Q: The target is a helix-hairpin-helix domain-containing protein from Ferrimonas lipolytica, perhaps only one domain of it.
Target sequence: MSADKGTTTAAVKAPVSATSKAQSSKNRVNINSASATQLANGLTGIGAKKAQAIVEFRSTHGKFKNINELSKVKGIGAELIAKNIERIAL
Starting binder, an antibody Fv with heavy chain (HC) and light chain (LC): VH: EVQLVESGGGLVQPGGSLRLSCAASGFTSSNYWGHWVRQAPGKGLEWVASILVDVNRKSYADSVKGRFTISADTSKNTAYLQMNSLRAEDTAVYYCARRPFSDDDDSNSPIYWGQGTLVTVSS VL: DIQMTQSPSSLSASVGDRVTITCRASQSLFTYFAWYQQKPGKAPKLLIYSATTLDSGVPSRFSGSRSGTDFTLTISSLQPEDFATYYCQQFDIILNIMTFGQGTKVEIK

In silico complex, binder last:
Amino acid sequence: MSADKGTTTAAVKAPVSATSKAQSSKNRVNINSASATQLANGLTGIGAKKAQAIVEFRSTHGKFKNINELSKVKGIGAELIAKNIERIAL
Amino acid sequence: EVQLVESGGGLVQPGGSLRLSCAASGFTSSNYWGHWVRQAPGKGLEWVASILVDVNRKSYADSVKGRFTISADTSKNTAYLQMNSLRAEDTAVYYCARRPFSDDDDSNSPIYWGQGTLVTVSS
Amino acid sequence: DIQMTQSPSSLSASVGDRVTITCRASQSLFTYFAWYQQKPGKAPKLLIYSATTLDSGVPSRFSGSRSGTDFTLTISSLQPEDFATYYCQQFDIILNIMTFGQGTKVEIK
């Protein structure tokens, strides 16, 4: 369901742009637990086909260990990940 | 024909401010990565700042964080670098660069550069 | 913490020589990688983008290759107009961080 790491208090420099107080759990979609519908609604440029590909990938290959592994999903490249980096949770 | 033209460079005292502009023409896509890169006299190329304009996601080199702000105005097809609290070590030719992209996963587009604008920070 | 190690820092070569310049990136997973030529007083000129793609108008004697985190620019037969400084450039698309190599000056032997 939701990820355990829904905190809004990270105030230090991070390698990912996660330091903004505008980053809330309501704006993030957990790619390891969200349904295809939740993925498609929460991520820009990811429609039903790509959302289903994410779900299929994690069911056959196990949970994503980092955001980089999302690029292994058919139809999802670095540009699309970059557009959504602040909307993705693990 | 695509073109990037920097402007706004000049001579400024330490502690002063300048705003650089990067006016673009001939590009068909409104989505792009924008960059500022500088080169001090006799030195190599140094990244300054980048912006993914679609989502307004910005990043800065450590040497300029808190002093410089990158921005874009897509209606004017122009990117900016606001430089505050300028120091002598900020003296350089400043280049803007742009890589247009589409929503497809293919990162196979060239990066385009302007011809540069000189910023001199001197007492 | 992305770093780019370019080698050599300079080299001397004759017209007709095969020249190889390498860059090692500390990270390369989501890398937009490019090679540039720069002559004194001029802006950098794009040669190769996306690691291996020759920019429009660049002579075919230039080529780029990639093996993991190692990137190579090759000039198959050096010409007089190729004496310049060459820079590699990495842009990590996910971290939004750009890094340049320190440059390689190619000089007449």
Where does this binder sit?

A: Mostly on the helical stretch from Ala78 to Ile85 of the target, with each chain numbered straight through. HC Asp54 and Asp103 form salt bridges with target Lys83, and HC Arg99 pairs with target Glu79. HC Trp33 hydrogen-bonds to Glu79 and packs against Ala82. On the light chain, Phe30, Ile93 and Ile94 cover a greasier patch that includes Ala78, Ile81 and Ala82. All of this, outcomes included, is a prediction model's reading of the interface; nothing here is measured in a lab.

Q: The first candidate combines HC Asp104Phe + LC Ile94Pro. How does it fare?

A: It scores below the starting design, so neither substitution is kept. HC Asp104, in CDR-H3, has no steady target contact to lose. LC Ile94, in CDR-L3, packs on target Ile81, Ala82 and Ile85, and neither replacement is placed with confidence. Proline is smaller and more rigid than isoleucine, which may cost that packing, but the pair leaves the blame unassigned.

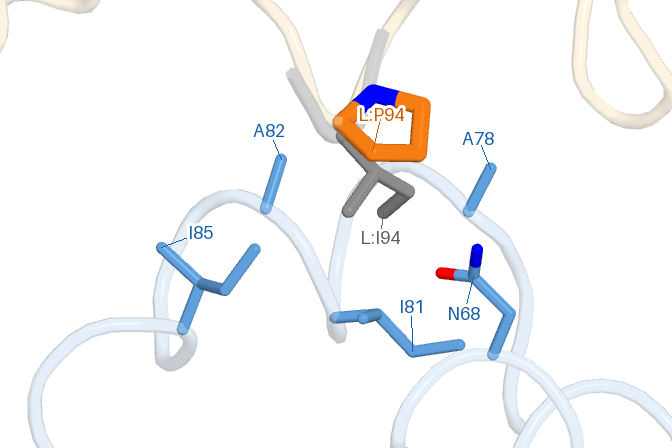
Close-up of LC Ile94Pro, old side chain gray and new one orange, with target Asn68, Ala78, Ile81, Ala82 and Ile85 in blue. Each close-up shows one of several predicted models, with close polar atoms joined by dashes; a bond that most other predictions lack is treated as absent in the text.

Q: What about HC Asp103Ile, which removes a charge from CDR-H3?

A: It ranks level with the running best, and the start stays in place. Asp103 gives up its salt bridge with target Lys83, while Ile103 only grazes Gly45 and Leu80. HC Leu52 also loses its packing on Ala82 and Lys83. Perhaps the loss is bearable because HC Asp54 also pairs with Lys83.

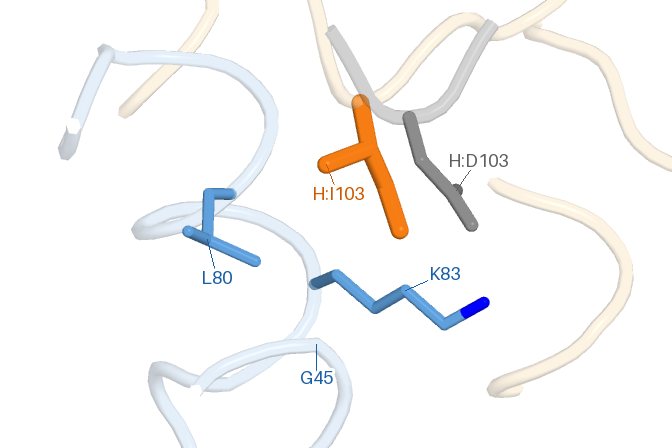
Close-up of HC Asp103Ile, old side chain gray and new one orange, with target Gly45, Leu80 and Lys83 in blue.

Q: And HC Trp33Tyr + LC Tyr32Arg, one substitution in each chain's first CDR?

A: No real change in score, so the pair is not carried forward. HC Trp33 loses its hydrogen bond to target Glu79, and the smaller Tyr33 touches Ala82 only lightly. LC Tyr32 has no steady contact, whereas Arg32 forms a salt bridge with Glu79. That new charge pairing may offset the smaller aromatic ring, though the pose also shifts.

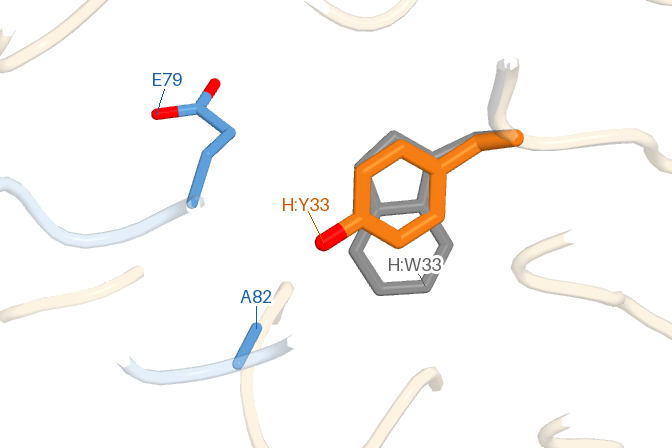
Close-up of HC Trp33Tyr, with the old binder laid onto the new pose, the old side chain gray, the new one orange, and target Glu79 and Ala82 in blue.

Q: HC Asn31Asp swaps an amide for an acid in CDR-H1. What happens?

A: This candidate scores above the start and becomes the running best, so Asp31 is carried forward. Asn31 has no steady contact; Asp31 forms a salt bridge with target Lys83. An acid beside a lysine is a likely reason for the gain. As the pose shifts, HC Asp103 drops its own bridge to Lys83, and both it and HC Phe101 now pack on Leu80.

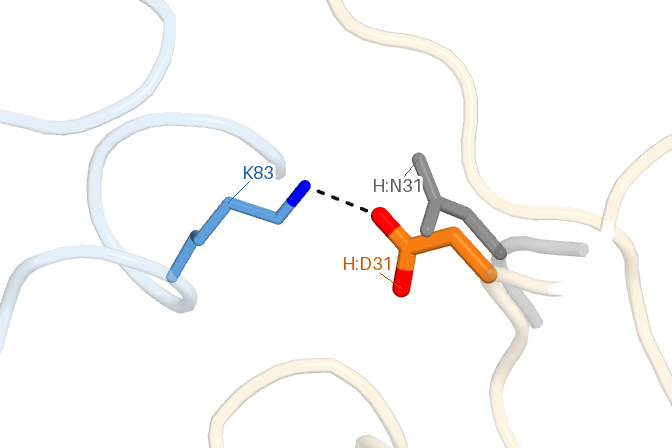
Close-up of HC Asn31Asp, with the old binder laid onto the new pose, the old side chain gray, the new one orange, and target Lys83 in blue.

Q: Next, HC Lys58Thr + LC Leu29Ile?

A: The score barely moves, and the running best stands. HC position 58, in CDR-H2, has no steady target contact with either residue. In CDR-L1, leucine and isoleucine at LC 29 both just brush target Asn68. Two aliphatic side chains of similar size at an edge position probably make little difference.

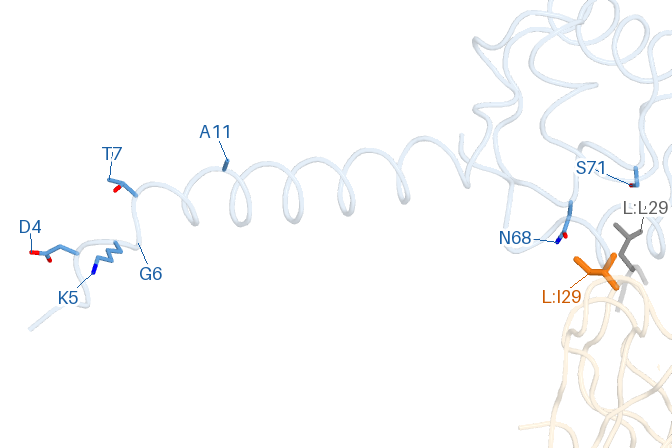
Close-up of LC Leu29Ile, old side chain gray and new one orange, with target Asp4, Lys5, Gly6, Thr7, Ala11, Asn68 and Ser71 in blue.

Q: HC Ser102Thr is a small step in CDR-H3. Does it matter?

A: Not measurably in the ranking: it ties with the running best and is set aside. The backbone of Ser102 hydrogen-bonds to target Glu79, and with Thr102 that contact disappears. Other partners of Glu79, such as HC Arg99, may make this bond dispensable.

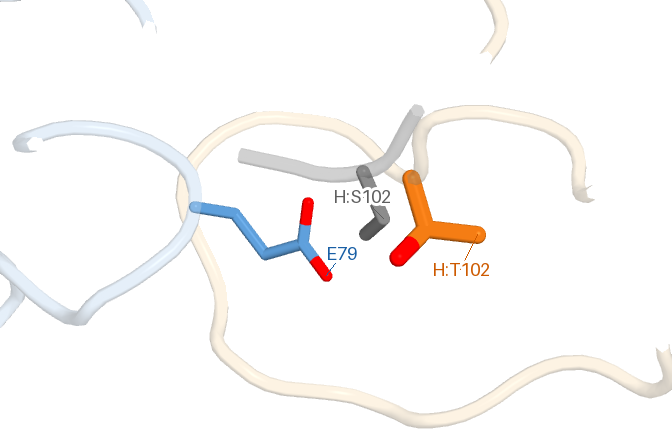
Close-up of HC Ser102Thr, old side chain gray and new one orange, with target Glu79 in blue.

Q: LC Ile93Val trims one carbon in CDR-L3. What does that do?

A: It ranks higher than the running best, and Val93 is carried forward with Asp31. Valine keeps isoleucine's packing on target Ala78 and Glu79, so a slightly smaller aliphatic side chain still suits the spot. Elsewhere, HC Asp103 gains a salt bridge with Lys50 and HC Ser107 loses a hydrogen bond to Glu79. The new bridge may help, but the contacts don't prove it.

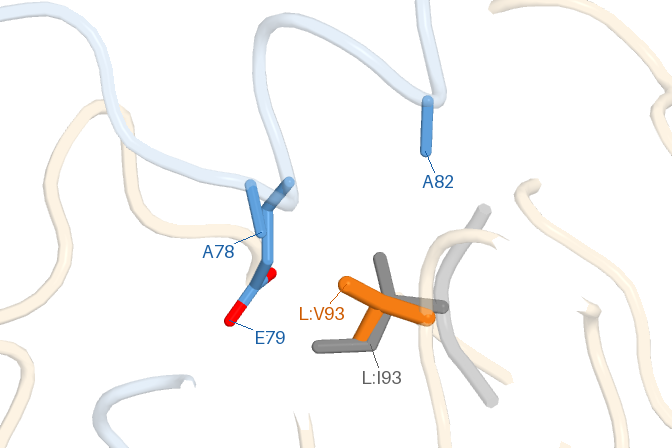
Close-up of LC Ile93Val, old side chain gray and new one orange, with target Ala78, Glu79 and Ala82 in blue.

Q: How does HC Ser107Gly + Ile111Glu do, also in CDR-H3?

A: It lands level with the running best, and neither substitution is adopted. Neither position has a steady target contact before or after, which fits the flat result. The pose does shift, and LC Ile94 loses its packing on target Ala78.

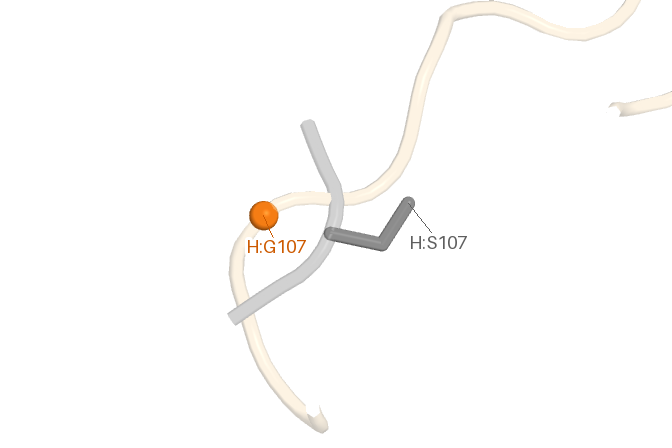
Close-up of HC Ser107Gly, with the old binder laid onto the new pose, the old side chain gray and the new one orange; no target residue is close enough to be drawn.

Q: HC Asp103Ile returns, now on the updated design. Same question?

A: Again about even, and Asp103 stays. This time the aspartate gives up a salt bridge with target Lys50 and a backbone-to-backbone hydrogen bond with Gly77, while Ile103 packs on Leu80. Greasy contact may make up for the lost charge pairing, even though HC Trp33 and Phe101 each lose some packing.

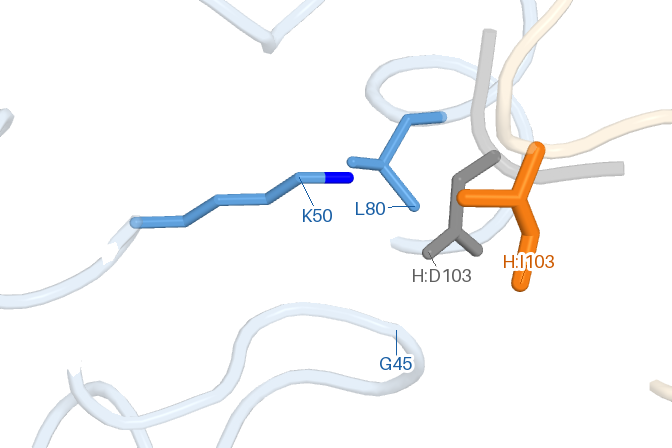
Close-up of HC Asp103Ile, old side chain gray and new one orange, with target Gly45, Lys50 and Leu80 in blue.

Q: And HC Asp103Ser + Asp105Leu, which removes two acids at once?

A: Its score matches the running best, so nothing changes. Ser103 loses the bridge to target Lys50 and only skims Gly77 and Leu80. Asp105 packs on Gly77 and its side chain hydrogen-bonds to the backbone of Ala78; Leu105 merely grazes Glu79. The contacts look poorer without the ranking following, and they don't explain why.

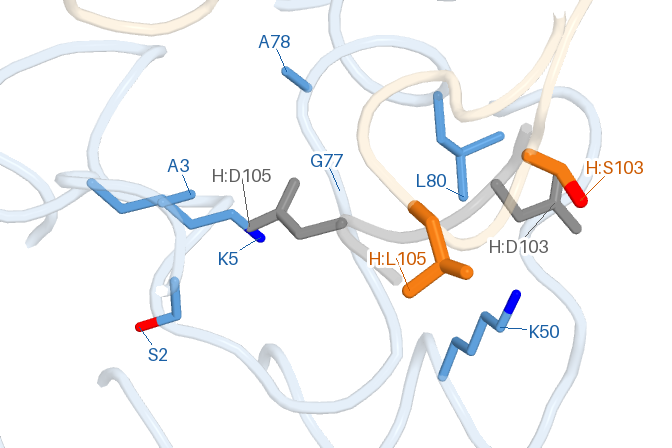
Close-up of HC Asp103Ser and Asp105Leu, old side chains gray and new ones orange, with target residues including Lys50, Gly77, Ala78 and Leu80 in blue.

Q: HC Phe101Asn replaces an aromatic ring in CDR-H3 with an amide. The result?

A: It scores far below the running best and is rejected. Phe101 packs on target Glu79, Leu80 and Lys83, but Asn101 only lightly touches Glu79 and Lys83. A small polar side chain probably cannot replace the ring's broad greasy surface. HC Asp103 also switches its salt bridge from Lys50 to Lys83.

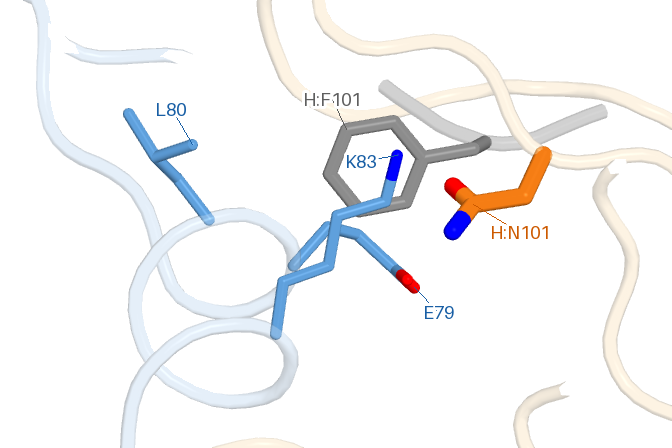
Close-up of HC Phe101Asn, old side chain gray and new one orange, with target Glu79, Leu80 and Lys83 in blue.

Q: What if position 101 stays greasy, in HC Phe101Leu + Asp104Asn?

A: This candidate also ranks lower, though not by as much, and Phe101 and Asp104 remain. Leu101 keeps its packing on target Glu79 but loses Leu80 and Lys83. Asn104 loses light contacts with Gly75 and Gly77. Leucine's lack of an aromatic ring may matter, but the second substitution clouds the cause.

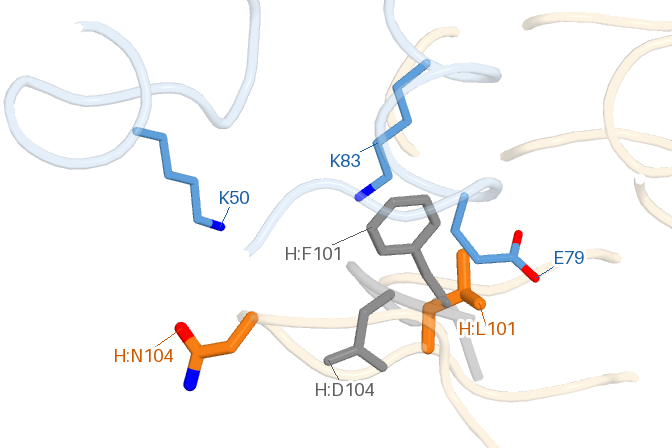
Close-up of HC Phe101Leu and Asp104Asn, with the old binder laid onto the new pose, old side chains gray, new ones orange, and target Lys50, Glu79 and Lys83 in blue.

Q: LC Leu95Val sits in CDR-L3, beside the packing residues. Does it shift the score?

A: Hardly at all, and Leu95 is retained. Neither side chain has a steady target contact. Nearby, LC Val93 gains packing on target Ala82 while LC Ile94 loses Ala78, a trade that plausibly evens out.

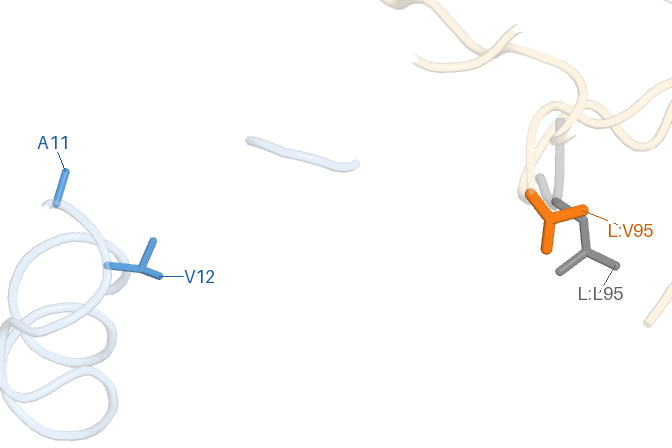
Close-up of LC Leu95Val, old side chain gray and new one orange, with target Ala11 and Val12 in blue.

Q: HC Asp31Asn + Pro100Leu puts the original asparagine back at 31. How does it rank?

A: Lower than the running best, so Asp31 and Pro100 stay. Asn31 has no charge and loses the salt bridge with target Lys83, in keeping with the earlier gain from Asp31. Leu100 loses Pro100's faint touch on Glu79. HC Asp103 picks up a bridge to Lys83, but the pair still falls short, and the shares can't be separated.

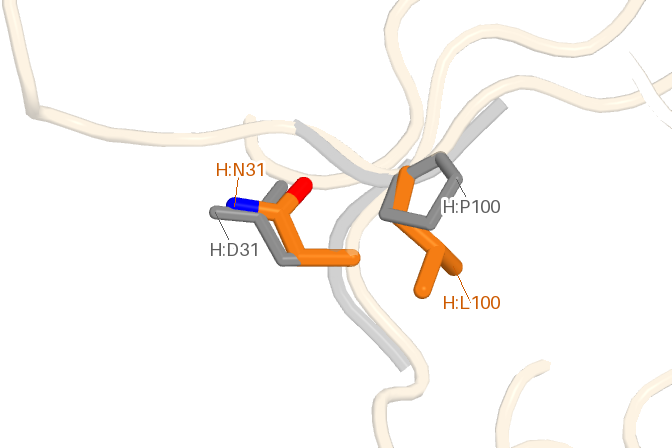
Close-up of HC Asp31Asn and Pro100Leu, with the old binder laid onto the new pose, old side chains gray and new ones orange; no target residue is close enough to be drawn.

Q: HC Val55Glu + Asp105Leu adds one acid and removes another. What then?

A: The candidate scores below the running best and is dropped. Glu55, in CDR-H2, still packs on target Lys83 and gains a salt bridge with Arg87. Leu105 packs on Ile76, but the hydrogen bond from Asp105 to the backbone of Ala78 is gone. HC Asp54 and Arg57 also lose packing, which may outweigh the new bridge; the pair hides which substitution matters more.

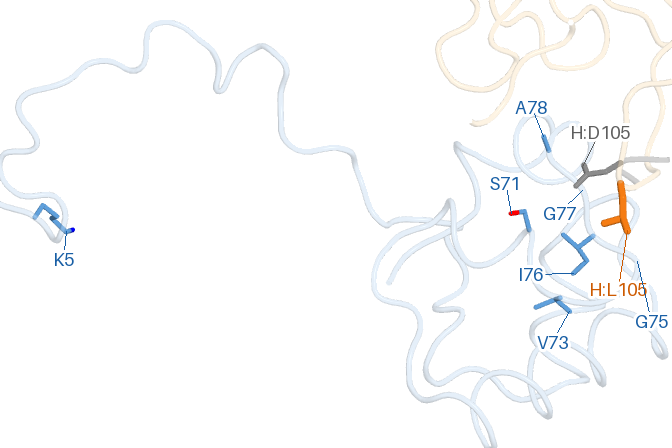
Close-up of HC Asp105Leu, old side chain gray and new one orange, with target residues including Ser71, Gly75, Ile76, Gly77 and Ala78 in blue.

Q: And HC Ser102Gly + LC Phe30Tyr?

A: It draws level, and neither is taken up. Gly102 loses the backbone hydrogen bond to target Glu79, as Thr102 does. LC Tyr30 keeps its packing on Ala78 but not on Ala3 or Asn68. Retaining an aromatic ring may soften that loss, and HC Asp104 replaces Asp103 as the partner of Lys50.

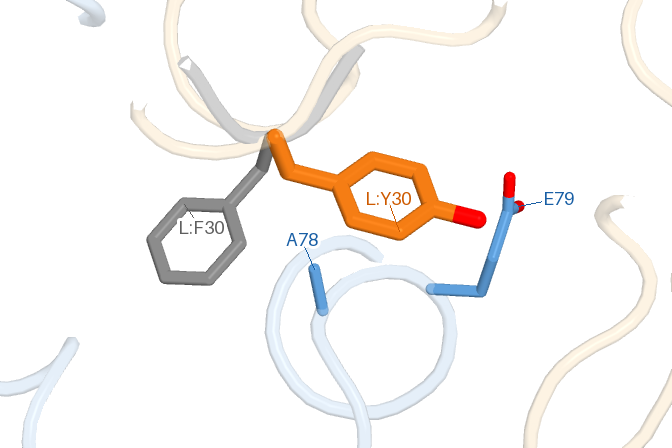
Close-up of LC Phe30Tyr, with the old binder laid onto the new pose, the old side chain gray, the new one orange, and target Ala78 and Glu79 in blue.

Q: HC Asp54Asn + Asp104Asn turns two acids into amides. The outcome?

A: It ranks below the running best, and both aspartates stay. Asp54 packs on and forms a salt bridge with target Lys83; Asn54 hardly meets it. Asn104 has no steady contact, and HC Asp103 loses its bridge to Lys50. Losing negative charge near lysines is a likely cause, though not one that can be pinned on a single position.

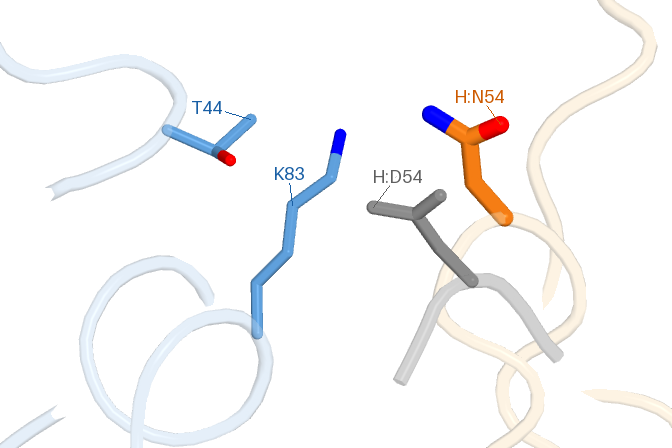
Close-up of HC Asp54Asn, old side chain gray and new one orange, with target Thr44 and Lys83 in blue.

Q: HC Lys58Thr comes back, now with Pro100His. How does this candidate do?

A: It scores above the running best and takes its place, carrying Thr58 and His100 forward. Yet position 58 still has no steady contact, and His100 touches target Glu79 as lightly as Pro100 does. The one listed gain is HC Asp104 packing on Gly75. The contacts don't really explain the result, and neither substitution can claim it.

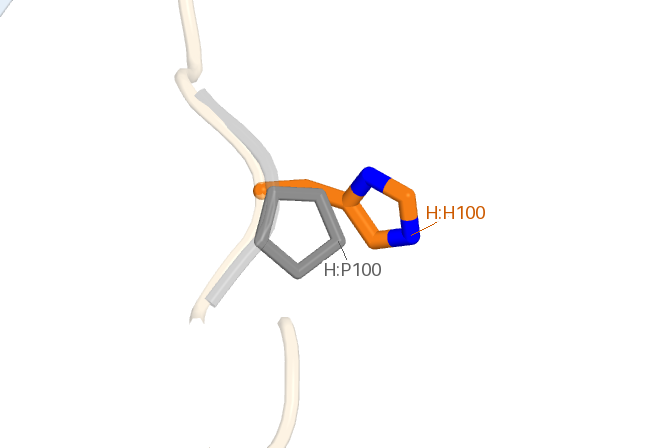
Close-up of HC Pro100His, with the old binder laid onto the new pose, the old side chain gray and the new one orange; no target residue is close enough to be drawn.

Q: Where does the design end up?

A: The overall best is this latest candidate, with HC Asn31Asp, Lys58Thr and Pro100His plus LC Ile93Val. It ranks far higher than the start, and its modelled interface carries moderate confidence.
Final binder: VH: EVQLVESGGGLVQPGGSLRLSCAASGFTSSDYWGHWVRQAPGKGLEWVASILVDVNRTSYADSVKGRFTISADTSKNTAYLQMNSLRAEDTAVYYCARRHFSDDDDSNSPIYWGQGTLVTVSS VL: DIQMTQSPSSLSASVGDRVTITCRASQSLFTYFAWYQQKPGKAPKLLIYSATTLDSGVPSRFSGSRSGTDFTLTISSLQPEDFATYYCQQFDVILNIMTFGQGTKVEIK

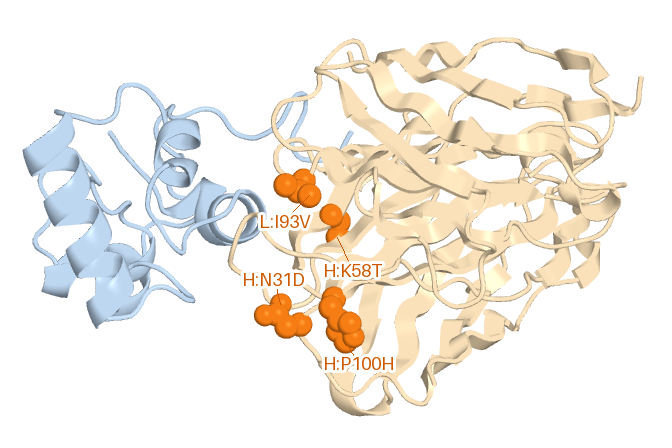
The whole final complex, target pale blue and binder pale orange, with the side chains that differ from the start shown as orange spheres.

Q: So what does this target want from a binder?

A: The predictions favor acids facing target Lys83. HC Asp31 has the clearest support, since it helps when introduced alone; HC Asp54 looks useful too, but its amide version is tried only alongside another substitution. Around them, HC Leu52 and Val55 offer aliphatic packing, and Glu55 is best avoided, with the caution that it is tested only with Leu105.

Against Glu79 and Leu80, HC Phe101 wants to stay a large aromatic: asparagine alone is sharply worse, and leucine is worse in a pair. HC Arg99 supplies a positive charge for Glu79 but is never varied. HC Trp33 also serves there, although tyrosine is tolerated alongside LC Arg32.

The light chain's part is greasy. Valine suits LC 93, isoleucine at LC 94 packs well, and proline there is a risk seen only in a pair. An aromatic at LC 30 fits, with tyrosine tolerated in combination.

Some contacts matter less than they look. HC Asp103 bridges Lys50, yet isoleucine ranks level twice, and losing the Ser102 backbone bond costs nothing visible. The benefit of HC Thr58 and His100 together remains unexplained, so it is better treated as an observation than a rule.